# Tuning a minibinder against a Propionibacteriaceae globin

The target is a globin from Propionibacteriaceae.

Target sequence: MLGTADAYDAQSYFDKVGGHDTFAKLIGVFFDGVKDDPELLAMYSHDMVGAEERLLQFFEQYWGGPMTYSRTRGAPRLKMRHMPYKVTPRMRDHWLGCMHRAVTSVELPAEEEFWMRDYIERAADFLVNADE

Starting binder sequence: EETPFEKLKKEFKYLKENFGDEVAKEFLKKAYRQFGILEPDEYFEGYSPDELMDDLDDRLMDFFR

Backbone model:
């Protein structure tokens, strides 16, 4: 668990790597990759614009940027009937392929690149919720 | 086999059934933080453990929706 709230008392990761512009490029390149990956595209095709906005806000918040994700996500959506998506190890690998290429594209400093790659791998593994 | 998310759900159910709502909520607070969801403590006080487990599941889908 990273203590991103403490980053506001010192130079945060978000600010160090270029802030919103860097994260917007990261997530934009990721979704460009999704559009070229038919298996991933099937998971996202219902609302690509919304998915991009949410993931961008989440990444910015995680790394010490604005708390927009929490403010706009709001209260639990307990009234919605939600069918969970199956995230298999195969889907994890496709997702990571797109993410690692996106990380390369934003040319992060070496240390910050290492931590971003470490994070996306741990997050993706945690998100696996089905065998196949 | 048993995925990390299935393990999380099993541990949540075990804690709630054997140690009660407060312990189950503390487990969920840690899971939220581990995933990077930064909510204040009063957020968790407003909902039952089952509601919070459903909320966590819904938030994880934000990566894929």
């Amino acid at each position: 668990m990273l203590g991103t709230a403490d980053a506001y008392d010192a130079q945060s990761y978000f600010d160090k790597v270029g802030g919103h512009d860097t994260f917007a490029k990261l997530i934009g390149v990721f979704f460009d990759g999704v559009k070229d990956d038919p298996e991933l595209l099937a998971m996202y095709s219902h609302d690509m614009v919304g998915a991009e906005e949410r993931l961008l806000q989440f990444f910015e918040q995680y790394w010490g940027g604005p708390m927009t994700y929490s403010r706009t996500r709001g209260a639990p959506r307990l009234k919605m009937r939600h069918m969970p998506y199956k995230v298999t190890p195969r889907m994890r690998d496709h997702w990571l392929g797109c993410m690692h290429r996106a990380v390369t594209s934003v040319e992060l400093p070496a240390e910050e690149e290492f931590w971003m790659r470490d994070y996306i791998e741990r997050a993706a593994d945690f998100l696996v919720n089905a065998d196949e | 086999e048993e995925t990390p998310f299935e393990k999380l759900k099993k541990e949540f159910k075990y804690l709630k059934e054997n140690f009660g709502d407060e312990v189950a909520k503390e487990f969920l607070k840690k899971a939220y933080r581990q995933f990077g969801i930064l909510e204040p403590d009063e957020y968790f006080e407003g909902y039952s453990p089952d509601e919070l487990m459903d909320d966590l599941d819904d938030r994880l889908m934000d990566f894929f929706r």

Every structure and outcome below reflects how a prediction model sees the interface, and none is a laboratory measurement.

## Candidate 1: R59Y/F63L

Both changes fall in the binder's fourth helix. R59 lies against the like-charged target R73, while F63 nestles among target L55, F58, W95 and L127 and hydrogen bonds through its backbone to Y44.

The pair is predicted to weaken binding, and the binder can no longer be placed with confidence. Leucine may underfill the hydrophobic pocket, but either change could be responsible. The starting design remains the parent sequence, on which the next candidate is built.

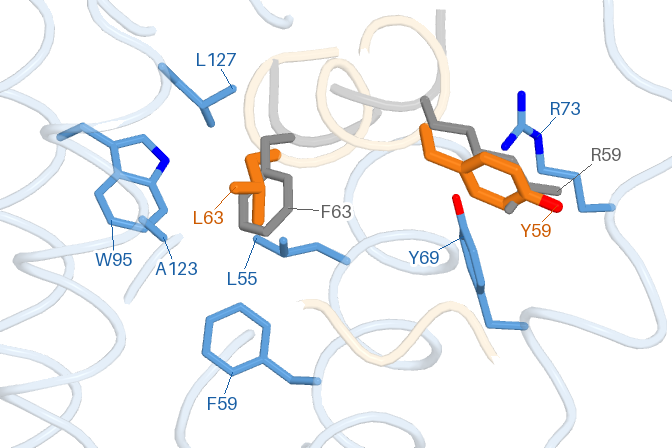
F63L and R59Y near target L55, R73, W95 and L127, with old side chains in gray, new ones in orange and target residues in blue. Here and below, any dashes link polar atoms that lie close in one sampled model; some don't hold up in repeat predictions, and the text doesn't count them.

## Candidate 2: D62N

Binder D62, in helix 4, forms salt bridges with target R54, R73 and R77 and a hydrogen bond with Y69. Asparagine keeps its shape without its charge.

Predicted binding is about the same. N62 only grazes target R54 and R73, but binder D55 picks up a salt bridge to R73, which may compensate. The change is not kept.

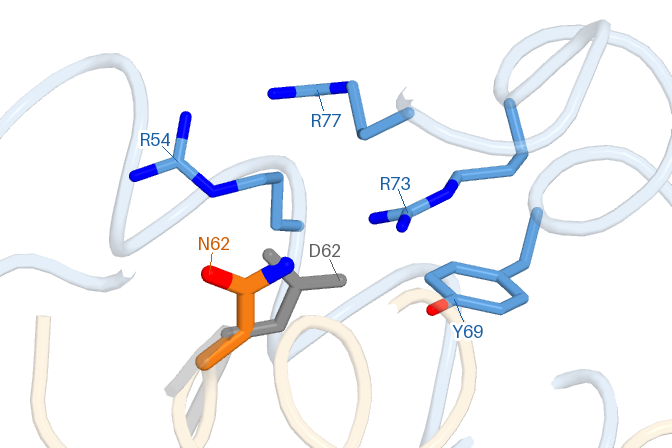
D62N beside target R54, Y69, R73 and R77.

## Candidate 3: R65I

The binder's last residue, R65, touches target H46, H82 and Y85, hydrogen bonding to Y85 and, through its backbone, to R54.

With isoleucine, the modelled interface holds level. I65 keeps the backbone bond and rests on target M43, Y44 and Y85, while binder D58 and D62 gain salt bridges to target R81. One set of contacts seems to replace another of similar worth, and the parent sequence stays.

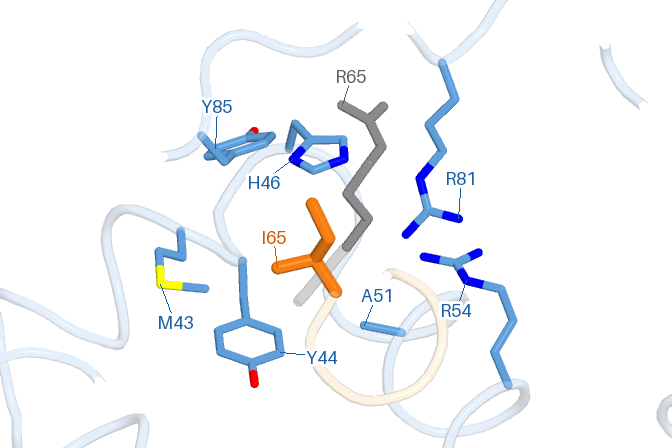
R65I among target M43, Y44, H46, R54 and Y85.

## Candidate 4: L38N/R59G

Binder L38 sits in a loop against target M67, and binder R59 leans on target R73.

This candidate is predicted to bind worse, with no dependable pose to inspect. Asparagine is a polar partner for methionine, and glycine tends to destabilize helices, so either could contribute. Both are dropped.

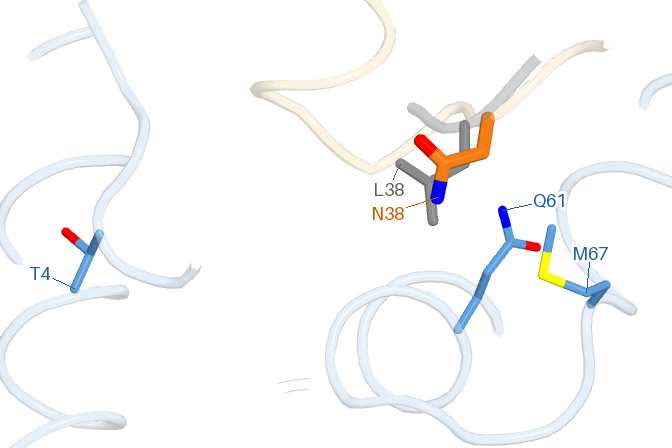
L38N with target T4, Q61 and M67.

## Candidate 5: Q34Y/D58E

Q34, in binder helix 2, has no consistent contact with the target. D58, in helix 4, forms salt bridges with target R73 and R77.

The modelled interface deteriorates, and the binder's placement becomes uncertain. Glutamate's extra methylene might misalign the charge, although the tyrosine cannot be ruled out. The parent sequence is unchanged.

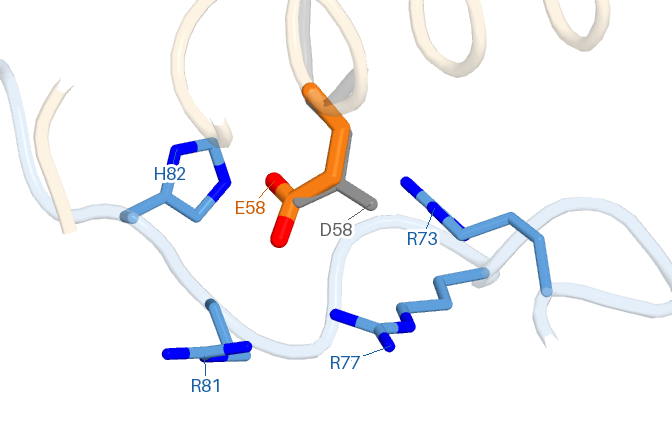
D58E near target R73, R77, R81 and H82.

## Candidate 6: R33I/L60I

Binder R33, in helix 2, makes no lasting target contact, whereas L60, in helix 4, lies against target F126 and L127.

Together the changes are predicted to weaken binding, and neither is kept. No reliable pose emerges. Isoleucine branches close to the backbone and suits helices less well than arginine or leucine, a possible cost at either site.

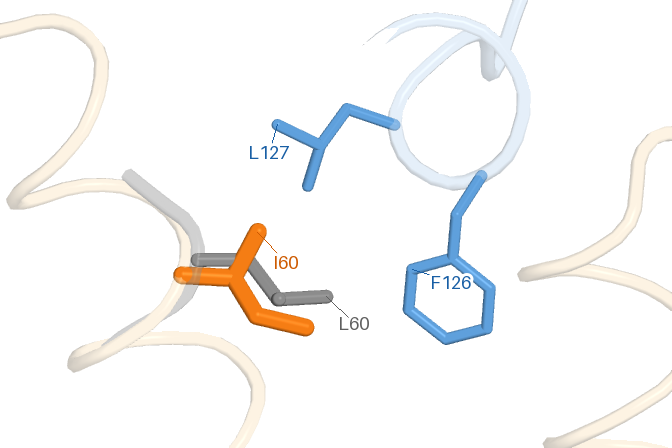
L60I beside target F126 and L127.

## Candidate 7: R59K/D62N

Binder R59 and D62 sit about a helical turn apart. Both meet target R73, the first as a like charge and the second through a salt bridge.

The combination is predicted to bind worse and is set aside. Its pose is too uncertain for contacts to explain why. Since D62N alone makes little difference, the cause is presumably the lysine or the pairing.

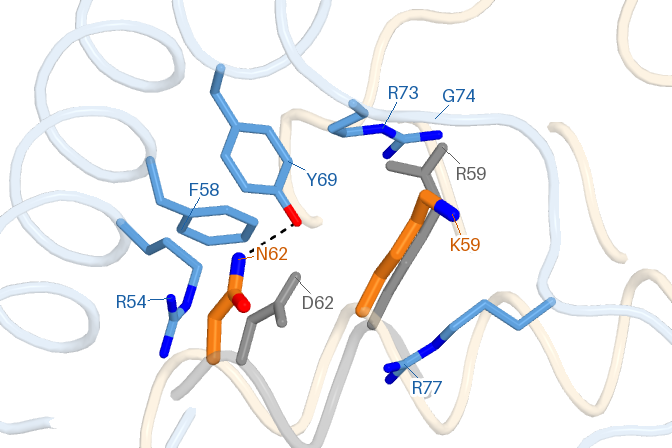
D62N and R59K with target R54, Y69, R73, G74 and R77.

## Candidate 8: R59K

Lysine again replaces the binder arginine next to target R73, this time with binder D62 intact.

The change is predicted to strengthen binding. K59 lies along target Y69 and R73, hydrogen bonding through its backbone to Y69 and through its side chain to the backbone of G74. Its charge is unchanged, so a better fit probably explains the gain. The contrast with candidate 7 suggests that this benefit depends on the nearby negative charge of D62. R59K enters the parent sequence.

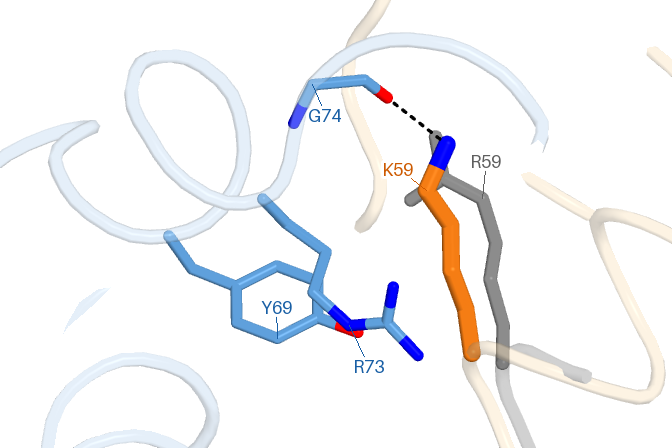
R59K beside target Y69, R73 and G74.

## Candidate 9: E1S/T3K

At the binder's N-terminus, E1 has no stable target partner. In the current parent sequence, T3 touches target V128 and hydrogen bonds to its backbone.

The modelled interface improves. K3 reaches along target N129 and A130 to form a salt bridge with D131, while S1 stays unengaged. The new charge pair is the likeliest reason, though this candidate does not separate the changes. Both are carried forward.

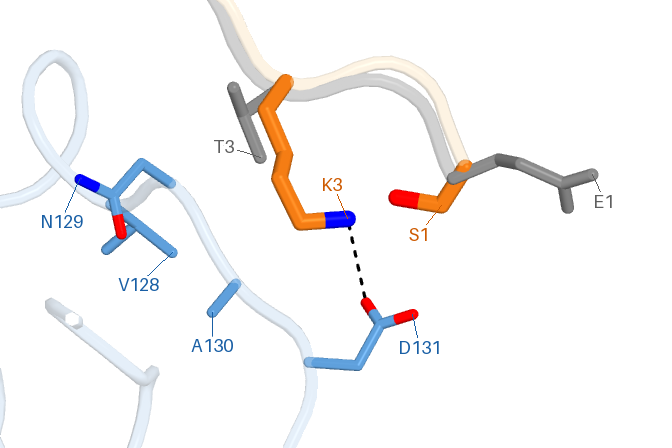
T3K and E1S with target V128, N129, A130 and D131.

## Candidate 10: L8P

Binder L8, in helix 1, rests on the ring of target F126.

With proline, predicted binding is far weaker. P8 still touches F126, but binder P4 loses that contact and K3 slips off target N129 and A130. Proline lacks a backbone amide hydrogen and probably distorts the helix that positions these residues. The parent sequence keeps leucine.

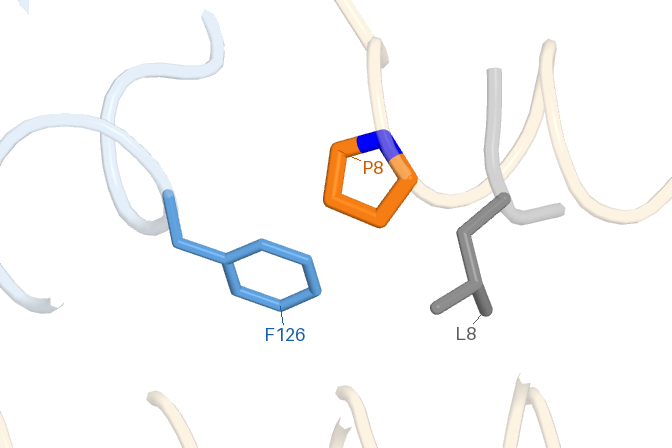
L8P next to target F126.

## Candidate 11: K3E

This change reverses the charge of binder K3, which contacts target N129 and A130 and pairs with D131.

The candidate is predicted to bind worse. E3 touches target V128 and brings a negative charge close to D131. Attraction has likely turned into repulsion, which supports a role for the salt bridge. K3 stays.

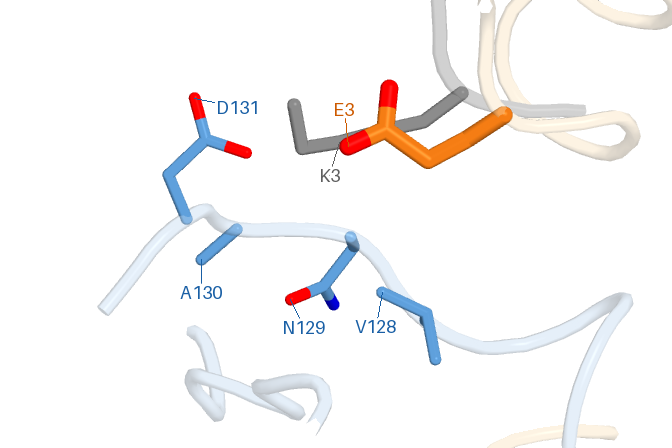
K3E near target V128, N129, A130 and D131.

## Candidate 12: L8F/A31I

Both changes enlarge hydrophobic binder side chains. L8 already touches target F126, while A31, in helix 2, has no regular contact with the target.

The pair is predicted to bind better. F8 and I31 both meet target F126, and nearby, binder F5 gains contact with target L127 and a backbone-to-backbone hydrogen bond with V128. Enclosing F126 more fully may settle this whole stretch, though the share of each change is unknown. Both join the parent sequence.

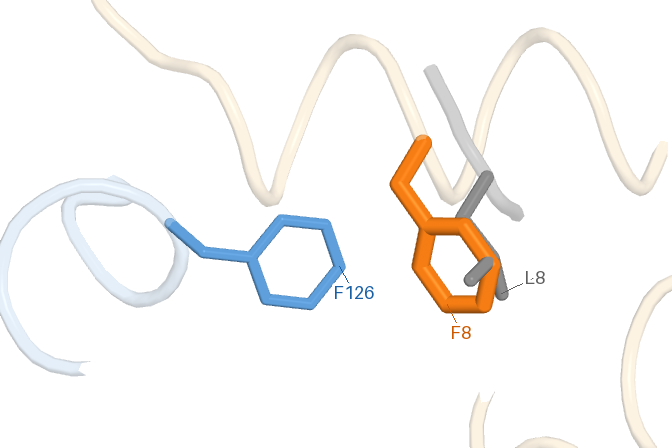
L8F next to target F126.

## Candidate 13: Q34E/R65S

In this parent sequence, binder Q34 just brushes target Y62, and binder R65 lies on target Y85, near the positive R73.

Predicted binding is essentially unchanged. E34 touches target L2, and S65 keeps the Y85 contact while its backbone hydrogen bonds to target R54. As with isoleucine, the terminal arginine appears replaceable. Neither change is adopted.

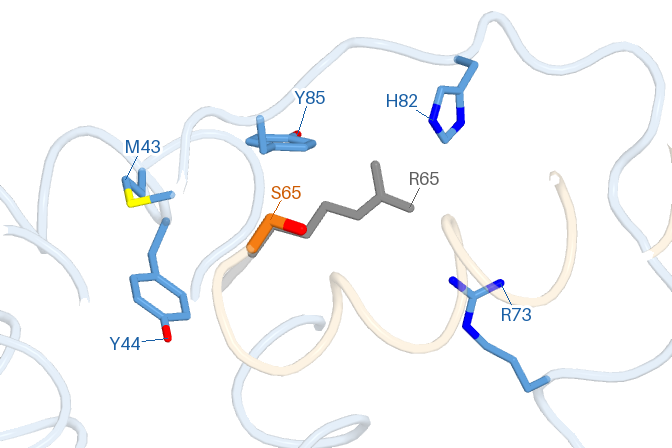
R65S among target M43, Y44, R73, H82 and Y85.

## Candidate 14: K3F/F5S

Binder K3 supplies the salt bridge to target D131. F5, in helix 1, lies across target F126, L127 and N129, with main-chain hydrogen bonds to F126 and V128.

The modelled interface deteriorates sharply. F3 covers target V128 through D131 but cannot form a salt bridge, and S5 offers only a hydrogen bond to the V128 backbone. Losing the charge pair and the aromatic packing together probably explains the drop. The candidate is discarded.

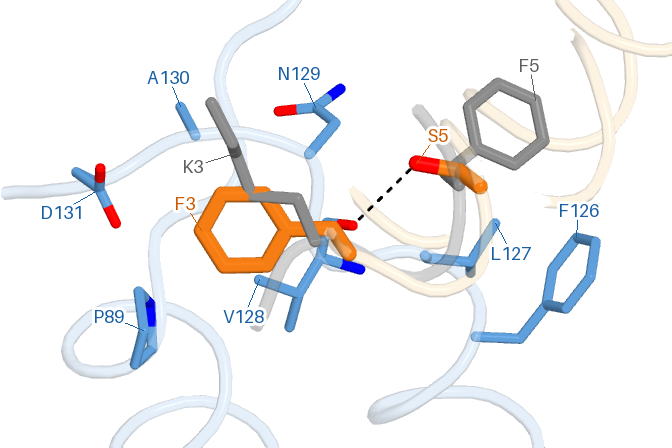
K3F and F5S along target F126, L127, V128, N129 and D131.

## Candidate 15: K3S/R65Q

Neutral polar residues replace binder K3, the partner of target D131, and binder R65, which rests on target Y85.

These changes are predicted to weaken binding. S3 hydrogen bonds to the backbone of target V128 but no longer reaches D131, while Q65 hydrogen bonds to target R81 and, by its backbone, R54. The missing salt bridge is a plausible cause, in line with K3E, but glutamine may also contribute. The parent sequence stands.

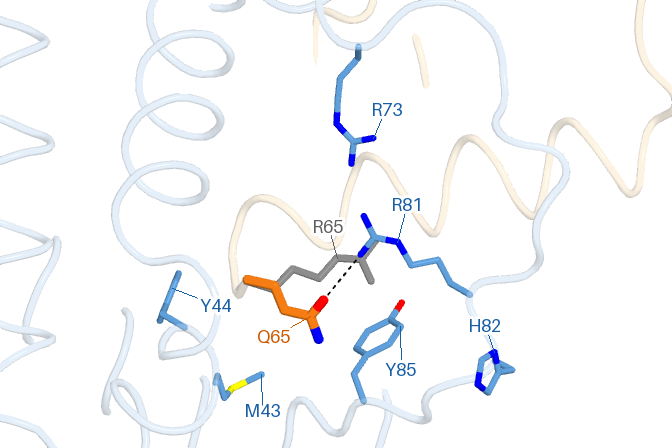
R65Q near target R73, R81, H82 and Y85.

## Candidate 16: Y43E/L60R

Y43, in binder helix 3, sits against target P76, and binder L60 now contacts target F58 and L127.

Predicted binding is much worse. E43 has no persistent target contact. R60 touches target F126 and L127 and hydrogen bonds to their backbones, while binder F5 loses its own backbone bond to F126 and its contact with L127. Charged side chains seem poorly suited to one or both of these nonpolar patches, and neither is kept.

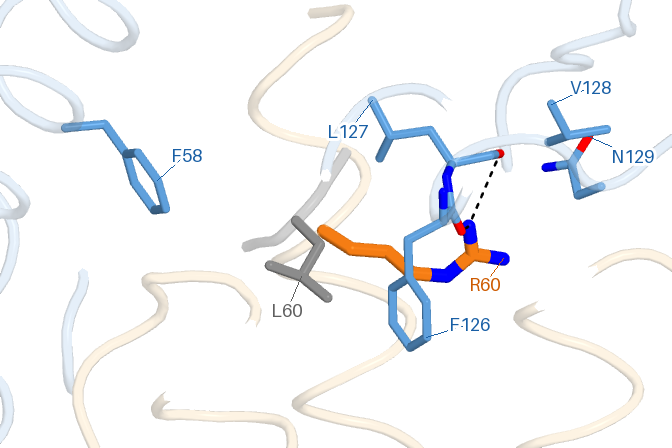
L60R with target F58, F126 and L127.

## Candidate 17: R65Y

An aromatic ring replaces the terminal binder arginine that lies on target Y85.

This is predicted to weaken binding greatly. Y65 touches target M43 and Y85 and makes hydrogen bonds involving R54 and K86. Binder L60 loses target F58, and binder F63 loses its bond to target Y44, but each loss also occurs in a neutral candidate, so the contacts do not explain the drop. R65 remains.

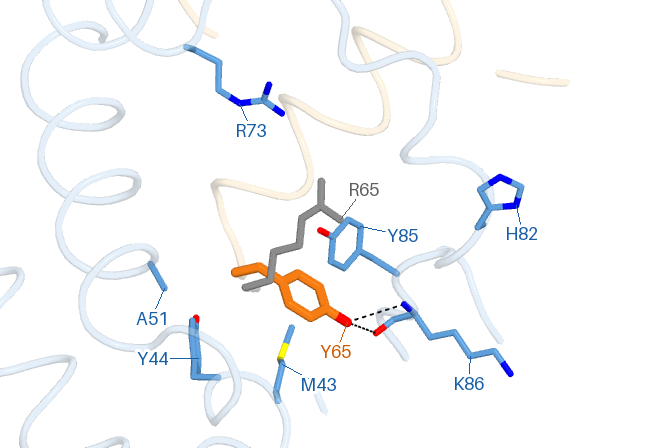
R65Y among target M43, Y44, Y85 and K86.

## Candidate 18: F5W/F35L

Binder F5 holds the target segment from F126 to N129, and F35, in helix 2, contacts target F58, A123 and F126.

The modelled interface deteriorates severely. W5 retains target F126 and N129 but loses L127 and the backbone bond to V128, while L35 touches only target L2. Tryptophan may be too bulky and leucine too small, though their effects cannot be separated. Neither is carried forward.

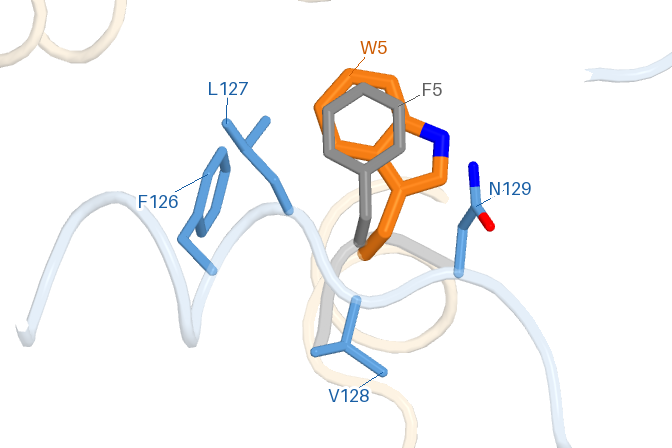
F5W beside target F126, L127, V128 and N129.

## The design with E1S/T3K/L8F/A31I/R59K

Candidate 12 is the best of the series. It has a confidently modelled interface and is predicted to bind far better than the starting design.

Final binder sequence: SEKPFEKFKKEFKYLKENFGDEVAKEFLKKIYRQFGILEPDEYFEGYSPDELMDDLDDKLMDFFR

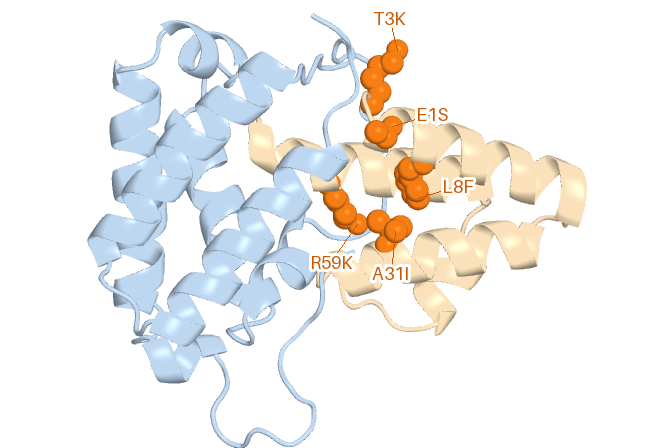
The whole final complex, with the target in pale blue, the binder in pale orange and side chains that differ from the start as orange spheres.

## What this target wants from a binder

The predictions favor close hydrophobic packing around target F58, F126 and L127, supplied by binder F5, F8, I31, F35 and L60. Binder F63 and F64 extend it with aromatic rings against target W95, while binder L38 covers target M67 and binder Y43 and Y47 meet target P76. Support for most of these positions comes from paired changes or contacts alone.

Around that core, the predictions favor lysine at binder position 3, facing target D131, and lysine at 59, beside target Y69 and G74. Aspartates at 58 and 62 suit the target's arginines, and D62 appears to matter particularly when K59 is present. Position 65 accommodates arginine, isoleucine or serine in the settings tried.

The predictions argue against proline at binder position 8, a negative charge at 3 and tyrosine at 65. Paired changes also suggest avoiding charges at 43 and 60, and resizing the phenylalanines at 5, 35 and 63.